Q: Let's start with the two chains, each numbered sequentially from its first residue.
The target, probable inosine/xanthosine triphosphatase from Methanobacteriales (possibly one domain of it): MRVKVGSQNPVKIKAAKNVLEKIYKKVEVKGVKVDPGVPDQPIGLEQTIKGAINRAQRAYKDCDLSIGIESGLLEAPHTLTGYIDLQWCATYNGKTTTLGVSAGFEYPPKVIKKVLEEGKEVGDIMDKITGIKNLGEKTGAIAVLTRGLLDRTENTEQCILMAMIPYLNPKLYKLR
The starting binder, a nanobody of 112 residues: EVQLVESGGGLVQAGGSLRLSCVASGITFKLFFMAWYRQPPGNERDWVATIIGGDTDYADSVKGRFTVSRDNAKNTLYLQMNSLEPEDTATYYCWDFYEEIWGQGTLVTVSS

Predicted complex (target, then binder):
Amino acid sequence: MRVKVGSQNPVKIKAAKNVLEKIYKKVEVKGVKVDPGVPDQPIGLEQTIKGAINRAQRAYKDCDLSIGIESGLLEAPHTLTGYIDLQWCATYNGKTTTLGVSAGFEYPPKVIKKVLEEGKEVGDIMDKITGIKNLGEKTGAIAVLTRGLLDRTENTEQCILMAMIPYLNPKLYKLR
Amino acid sequence: EVQLVESGGGLVQAGGSLRLSCVASGITFKLFFMAWYRQPPGNERDWVATIIGGDTDYADSVKGRFTVSRDNAKNTLYLQMNSLEPEDTATYYCWDFYEEIWGQGTLVTVSS
């Protein structure tokens, strides 16, 4: 099975390989650079899900399945900061799109403030706070914020696996 | 209250080795994101090494000579320093990202 990921981020590629190798016997995963067609820091479900779908669709070439992953901030009442970060995964097989989402969390209040007031990405702000360049391509902010109880690869695996649920149950989801 | 206490400093000849320890007390959580810094006499504090989970990173000046490690069973951070040079003379500090605290430091003096 040949799979394309609509990103060159090694965490996303590794997460896709880890999940799909548990589902299929022979898997080849490659990342491709694509334009998500949404702001660099998505805010709201529309931007975030559209980015994931665009990445999957624009990566679909010479493959059986493509994957698009996009993180964004969702407004959420009764939270400390007003926002939950979620990773969305879209799959595309040439006909059908399926979606899944990771566990969500709040960034620190000062991170959300800088996003809203300065227009910065959460990743760039976390790089400055931690002093780690390209943290989102490594263990990720999630690993720092959970003290290693969950890392970026594991969180990304969640949204991919959730998006694959219809493929694990094709009769129930009427895929075939 | 969380405290960090460094030890293992001393006088050593160039080319020698030392192992620094940093014991954390009063901690609630396992050690995860910690670093070593050093302050040469009359200079600012410089970053030396970082450990985040199983990942390590080093300043260019110490790559290949220094190794940071952690033992959560002992709540201890280590810095193994090999092939020491006079330029490594400094007070070495342990740092914890989450508490944003420093230890009191341990002096390393490297003689020619």
Where on the target does the binder sit?

A: On a patch built from helix residues K110, I129, T130, L135, A143 and V144, and loop residues G131, I132, K133, K138, T139, R147 and G148. Much of it is nonpolar, but K110, K133, K138 and R147 bring positive charge. The starting binder meets it mostly with aromatic side chains. In CDR1, F29 lies against R147, F32 against A143, R147 and G148, and F33 against T130, I132 and V144. In CDR2, I52 touches I132. In CDR3, F97 covers I129, T130 and V144, while Y98 contacts V144 and R147 and its side chain hydrogen-bonds to the backbone of V144. All structures and binding effects discussed here are computed estimates, and only experiments could confirm them.

Q: The first design changes CDR1 of the binder with one substitution, K30→P. What happens?

A: Predicted affinity increases, so P30 is carried forward. Both K30 and P30 only graze the target's R147, so the contact itself hardly changes. Lysine and arginine are both positively charged, and removing that repulsion may be what helps. Elsewhere, the binder's D55 gains a hydrogen bond to T139.

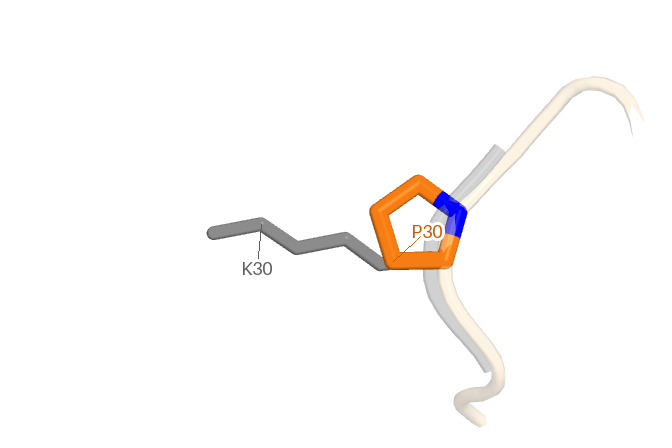
K30→P in close-up, with the old side chain in gray and the new one in orange; no target residue, which would be blue, is close enough to be drawn. These views use one predicted model apiece and draw its polar contacts as dashes; the text counts only contacts that most of the models share.

Q: Next come two substitutions in CDR2, T50→S and D57→G. How does the pair do?

A: It is superior by the score, and both changes join the current lead. T50 and D57 have no steady target contact. S50 hydrogen-bonds through its side chain to the backbone of T130 and touches I132, while G57 lightly meets G131 and I132. Serine is smaller than threonine, which may let its hydroxyl fit here. The whole pose also shifts: the backbones of F29 and P30 now hydrogen-bond to R147, while D55 loses its bond to T139. The gain therefore belongs to the pair, not to either change alone.

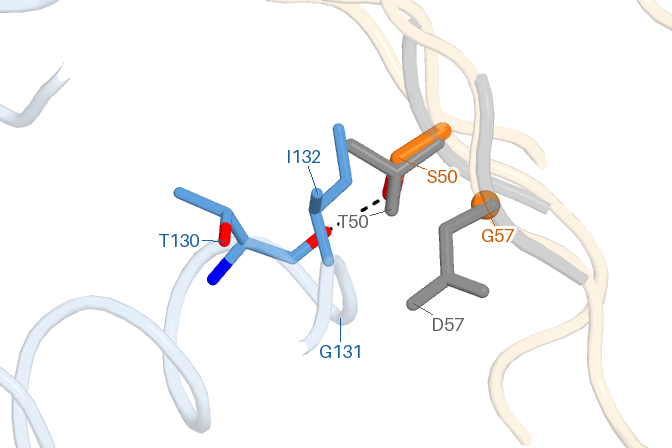
T50→S and D57→G, with the old binder laid onto the new pose, near target residues T130, G131 and I132.

Q: Staying in CDR2, what does I52→V do?

A: Predicted binding is stronger, and V52 is kept. In the current lead, I52 touches the target's T130, I132 and V144; V52 holds on to T130 and I132 but lets go of V144. Valine is still nonpolar but slightly smaller, which may suit the space better. F32 also reaches T139, though F97 loses a contact with L145.

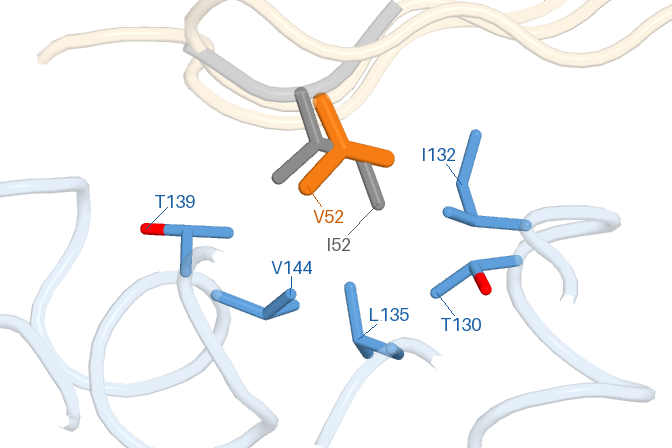
I52→V beside target residues T130, I132, L135, T139 and V144.

Q: The next design revisits two CDR2 positions with S50→E and G57→S. What is the prediction?

A: Predicted affinity is far lower, so S50 and G57 stay. The hydrogen bond from S50 to the backbone of T130 disappears, and E50 merely brushes I132. S57 has no steady contact, where G57 lightly touched G131 and I132. Glutamate is larger than serine and charged, a plausible poor fit beside I132, but the two changes are not separated. The F29 backbone also loses its hydrogen bond to R147.

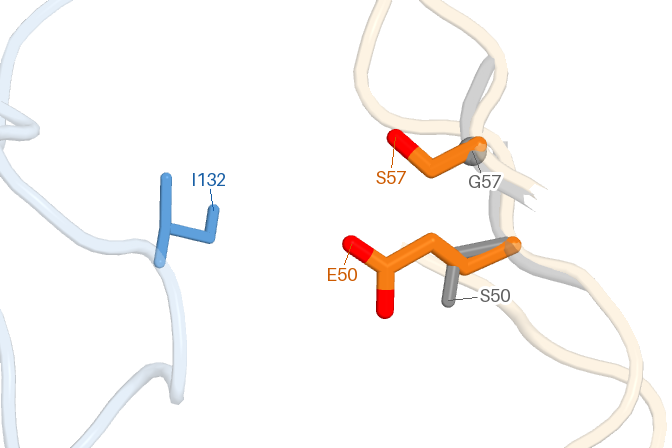
S50→E and G57→S, with the old binder laid onto the new pose, near target residue I132.

Q: Now one substitution in CDR1 and one in CDR3: P30→R with F97→L. Does the pair help?

A: No, it is predicted to bind much more weakly, and the current lead is unchanged. R30 actually gains contact with the target's R147, including a side-chain hydrogen bond to its backbone, and keeps its own backbone hydrogen bond. More contact is not a better score here, perhaps because two positive charges sit together. Meanwhile L97 keeps I129 but loses the V144 contact that F97 made, and F33 loses both I129 and V144. Either change could be responsible.

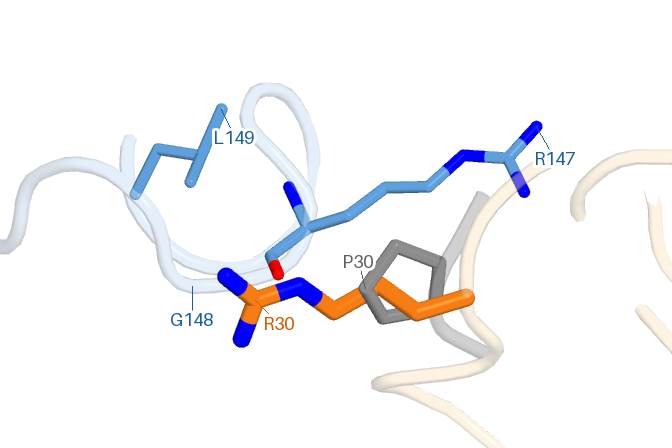
P30→R beside target residues R147, G148 and L149.

Q: What about two substitutions within CDR1, P30→T and F32→Y?

A: The pair is far inferior by the score and is not adopted. Y32 keeps the contacts of F32 with A143, V144, R147 and G148, and even hydrogen-bonds to T139. T30, however, only skims R147, and the backbone hydrogen bonds that P30 and F29 made to that residue are both gone. Their loss may outweigh the new bond, though the pair leaves each change's share unknown.

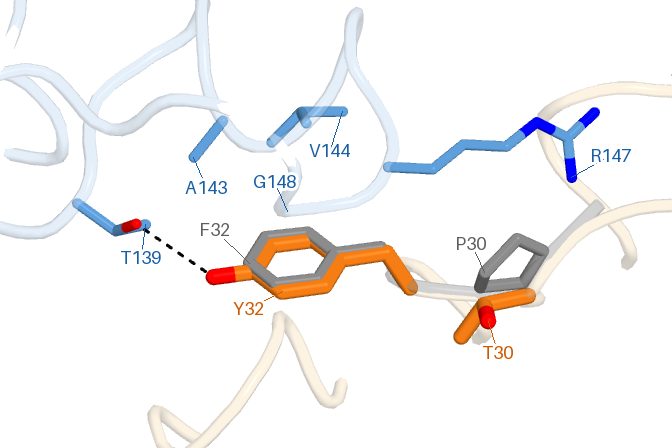
P30→T and F32→Y near target residues T139, A143, V144, R147 and G148.

Q: The next design pairs F33→L in CDR1 with G57→H in CDR2. How does it fare?

A: Predicted binding is much weaker, so F33 and G57 remain. F33 touches I129, T130 and V144; L33 gives up I129 and picks up I132. H57 adds contacts with I132 and K138. Yet S50 loses its hydrogen bond to the backbone of T130, and the framework residue W47 loses G131. Leucine lacks the broad aromatic face of phenylalanine, which may matter, but the histidine could equally be at fault.

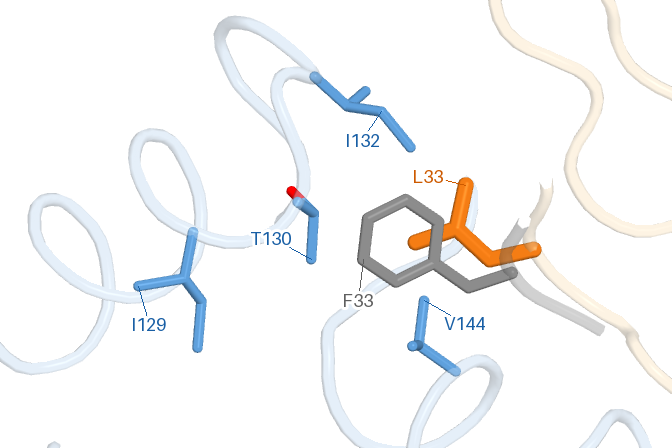
F33→L beside target residues I129, T130, I132 and V144.

Q: Back in CDR1, what follows from P30→L with F32→R?

A: Predicted affinity drops sharply, and neither change is kept. F32 touches T139, A143, V144, R147 and G148. R32 replaces all of that with a positive charge close to the target's R147, so repulsion is a likely contributor. L30 has no steady contact, and the backbone hydrogen bonds from F29 and P30 to R147 vanish. The leucine's own share can't be told.

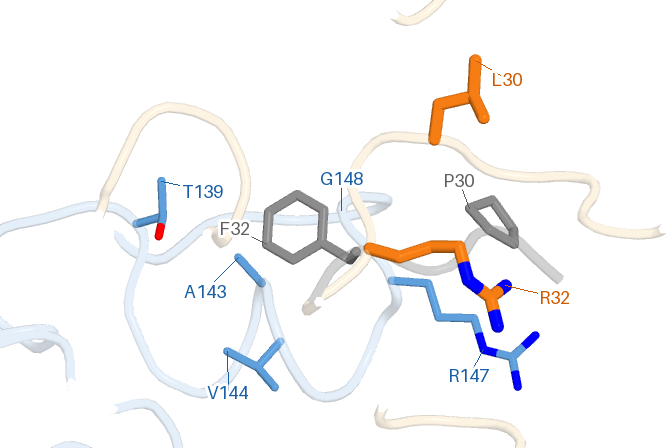
P30→L and F32→R near target residues T139, A143, V144, R147 and G148.

Q: A single substitution in CDR2 comes next, D55→E. Any effect?

A: Predicted affinity is essentially unchanged, and the current lead keeps D55. Both side chains contact the target's I132 and K138. Both are negatively charged, with glutamate only slightly longer, which fits the flat result.

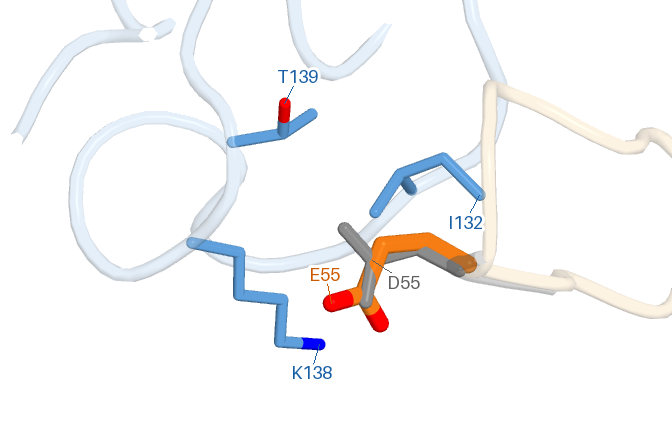
D55→E beside target residues I132, K138 and T139.

Q: How about F32→Y in CDR1 together with V52→F in CDR2?

A: This design is predicted to bind more weakly, so F32 and V52 stay. Y32 retains only R147 out of the five residues F32 touches. F52 leaves T130 and I132 for A143 and V144, and the backbone hydrogen bonds from F29 and P30 to R147 give way to one from L31. Phenylalanine is much bulkier than valine and may force this rearrangement, but the pair doesn't prove it.

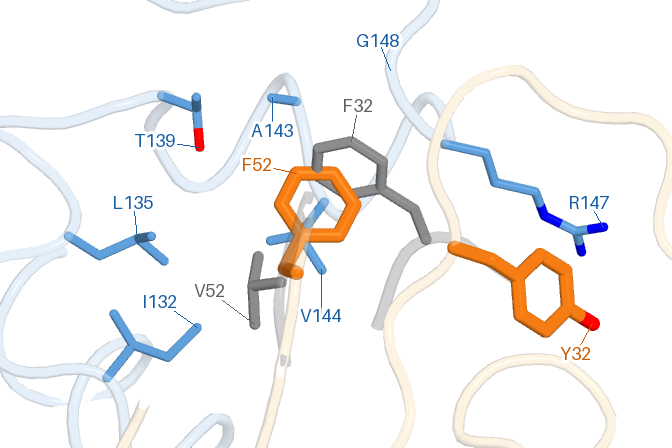
F32→Y and V52→F near target residues I132, L135, T139, A143, V144, R147 and G148.

Q: In CDR3, what does Y98→L do by itself?

A: Predicted affinity falls steeply, and Y98 is retained. Y98 touches V144 and R147, and its side chain hydrogen-bonds to the backbone of V144. L98 keeps only the R147 contact. Leucine has no polar group to replace the lost hydrogen bond, a likely reason for the drop. New contacts between CDR2 and T139 don't make up for it.

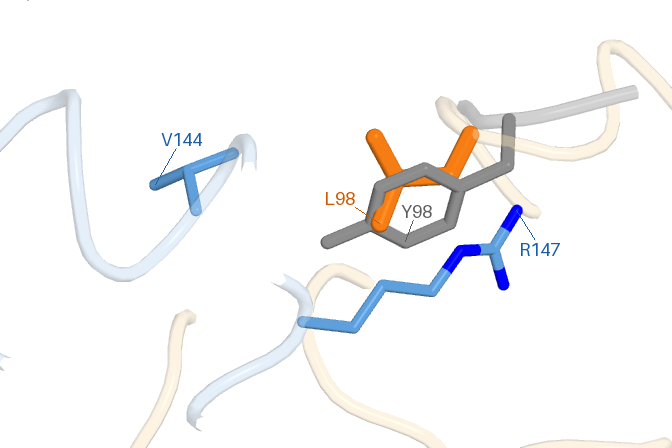
Y98→L beside target residues V144 and R147.

Q: Next are D55→L in CDR2 and E99→D in CDR3. What does this pair do?

A: It is predicted to bind more tightly, and both substitutions enter the current lead. L55 touches the same residues as D55, I132 and K138. E99 only grazes R147, and D99 has no steady contact. A nonpolar side chain may simply suit I132 better than a charged one, though the pair doesn't isolate that. The gain comes despite F32 losing T139 and the binder's K63 ending up near the like-charged K133.

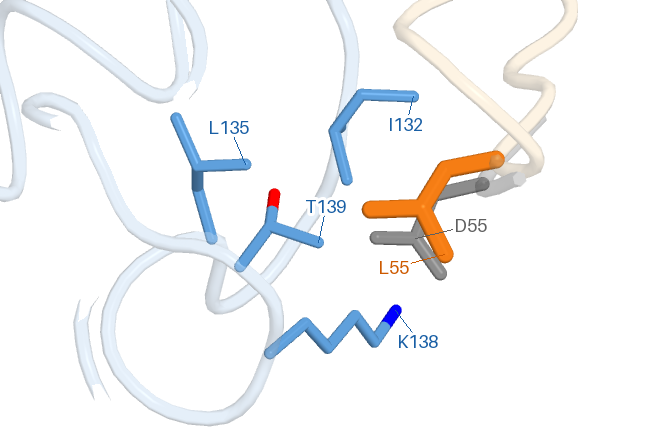
D55→L beside target residues I132, L135, K138 and T139.

Q: What about F29→W in CDR1 with S50→Q in CDR2?

A: Predicted affinity is far lower, and the current lead stands. The model gives no trustworthy placement for this design, so there are no new contacts to interpret. What is at stake is clear: F29 contacts R147 and hydrogen-bonds to it through its backbone, while S50 hydrogen-bonds to the backbone of T130. Both replacements are larger, which may be a problem, but neither is tested alone.

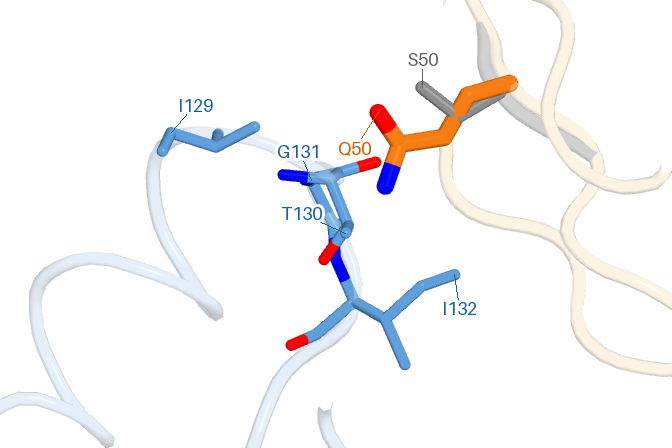
S50→Q, with the variant laid onto the earlier design's pose, near target residues I129, T130, G131 and I132.

Q: And G57→D in CDR2 with Y98→G in CDR3?

A: Heavily inferior by the score, so G57 and Y98 stay. Again the predicted pose is too uncertain to read contacts from. Glycine has no side chain to supply what Y98 gives, namely contact with V144 and R147 and a hydrogen bond to the backbone of V144. That is a likely factor, while the effect of D57 remains unresolved.

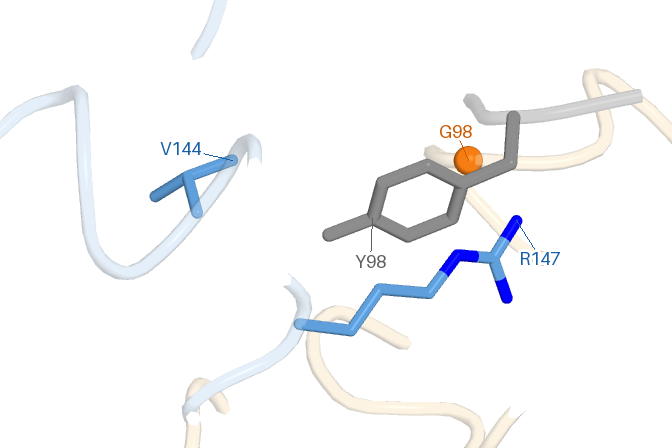
Y98→G beside target residues V144 and R147.

Q: CDR2 again, with just L55→R. Does it matter?

A: Yes, predicted binding becomes much weaker, and L55 is kept. R55 still touches K138 but loses I132. It exchanges a nonpolar side chain for a positive charge beside a lysine, so repulsion is a reasonable explanation.

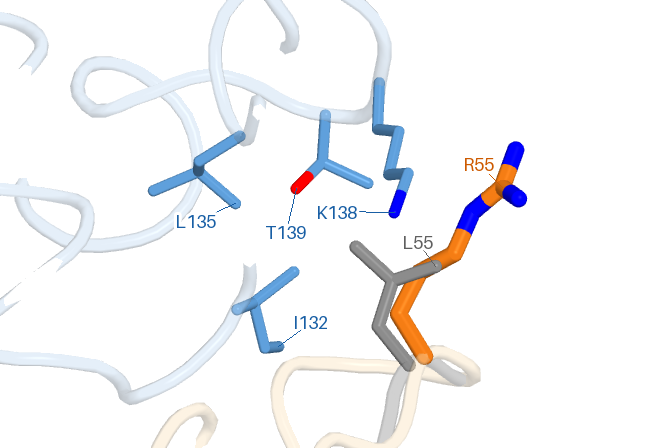
L55→R beside target residues I132, L135, K138 and T139.

Q: Now S50→V in CDR2 is combined with Y98→L in CDR3. What is predicted?

A: A large loss of affinity, with no change to the current lead. No reliable pose emerges, so the new contacts are unknown. Neither valine nor leucine can make the side-chain hydrogen bonds that S50 and Y98 offer to the backbones of T130 and V144. Y98→L is also very damaging on its own, so V50 can't be judged from this result.

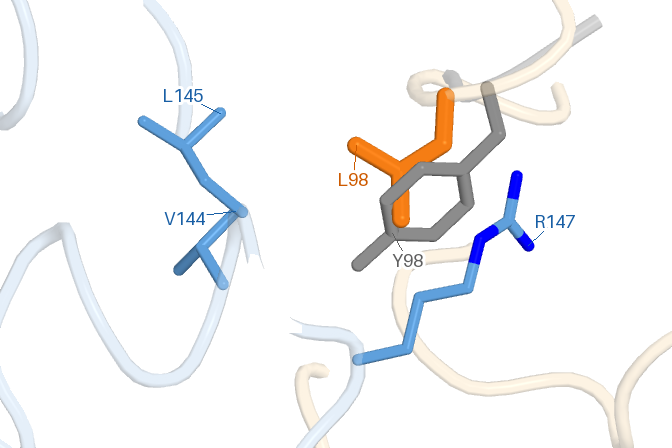
Y98→L near target residues V144, L145 and R147.

Q: What if F33→P in CDR1 joins L55→R in CDR2?

A: The design is predicted to bind far more weakly, and both original residues remain. The pose is once more unreliable. F33 normally covers I129, T130 and V144, and proline offers no aromatic ring to do so. But L55→R alone already causes a large drop, so the effect of P33 stays open.

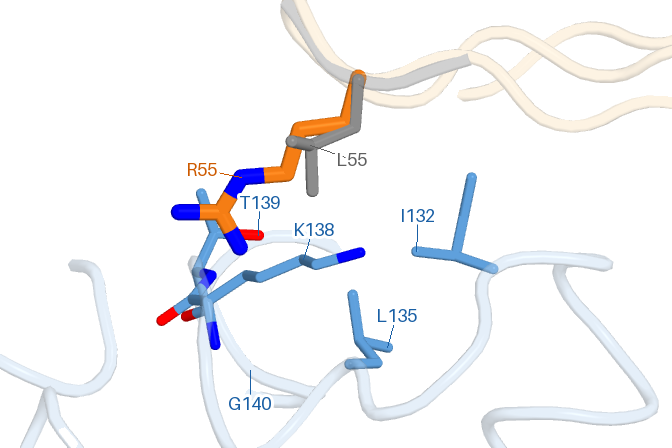
L55→R, with the variant laid onto the earlier design's pose, near target residues I132, L135, K138, T139 and G140.

Q: And F33→Q in CDR1 with F97→M in CDR3?

A: Predicted affinity decreases, so neither is adopted. Q33 keeps T130 but loses I129 and V144, whereas M97 keeps both contacts of F97, with I129 and V144. V52 also loses T130. Glutamine is polar, a doubtful match for a nonpolar surface, but methionine may contribute as well.

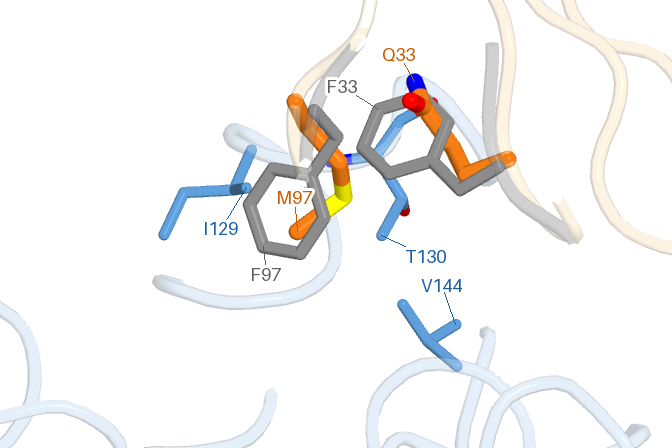
F33→Q and F97→M beside target residues I129, T130 and V144.

Q: Which design is the overall best, then?

A: The current lead after D55→L and E99→D. It carries K30→P, T50→S, I52→V, D55→L, D57→G and E99→D, and its predicted affinity is far higher than that of the starting binder.
The final sequence: EVQLVESGGGLVQAGGSLRLSCVASGITFPLFFMAWYRQPPGNERDWVASIVGGLTGYADSVKGRFTVSRDNAKNTLYLQMNSLEPEDTATYYCWDFYDEIWGQGTLVTVSS

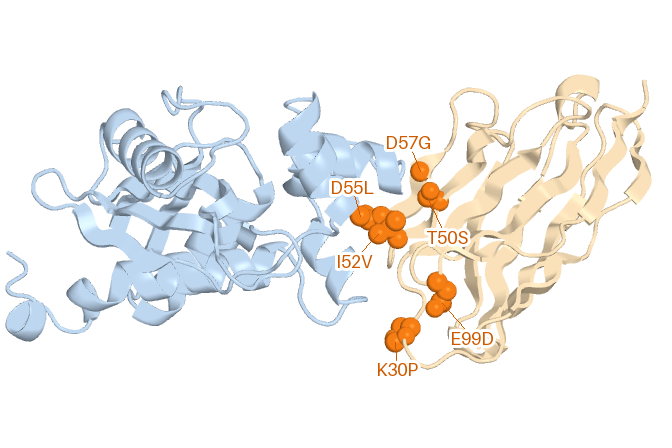
The whole final complex, with the target in pale blue, the binder in pale orange and the side chains that differ from the start as orange spheres.

Q: So what does this target want from a binder?

A: The predictions favor aromatic side chains over the nonpolar patch. F33 and F97 cover I129 and V144, with F33 also on T130, and every replacement tried at either position scores worse, though always alongside another change. F32 spans A143, V144, R147 and G148; tyrosine and arginine there both come with losses, again in pairs.

Y98 has the clearest case: leucine alone costs a great deal, so an aromatic side chain that can also hydrogen-bond to the backbone of V144 is favored. At position 50, a small hydroxyl side chain suits the backbone of T130, and glutamate, glutamine and valine all appear in weaker designs. Position 52 favors compact, nonpolar valine over isoleucine. Position 55 tolerates aspartate or glutamate, appears to prefer leucine, and clearly disfavors arginine.

Around R147, proline at 30 beats lysine, and the backbone hydrogen bonds from F29 and P30 seem worth preserving. E100 forms a salt bridge with K110, a sensible use of negative charge, though no substitution tests it. The main thing to avoid is added positive charge near R147 or K138. Extra contacts alone are a poor guide, since some designs gain them and still score worse.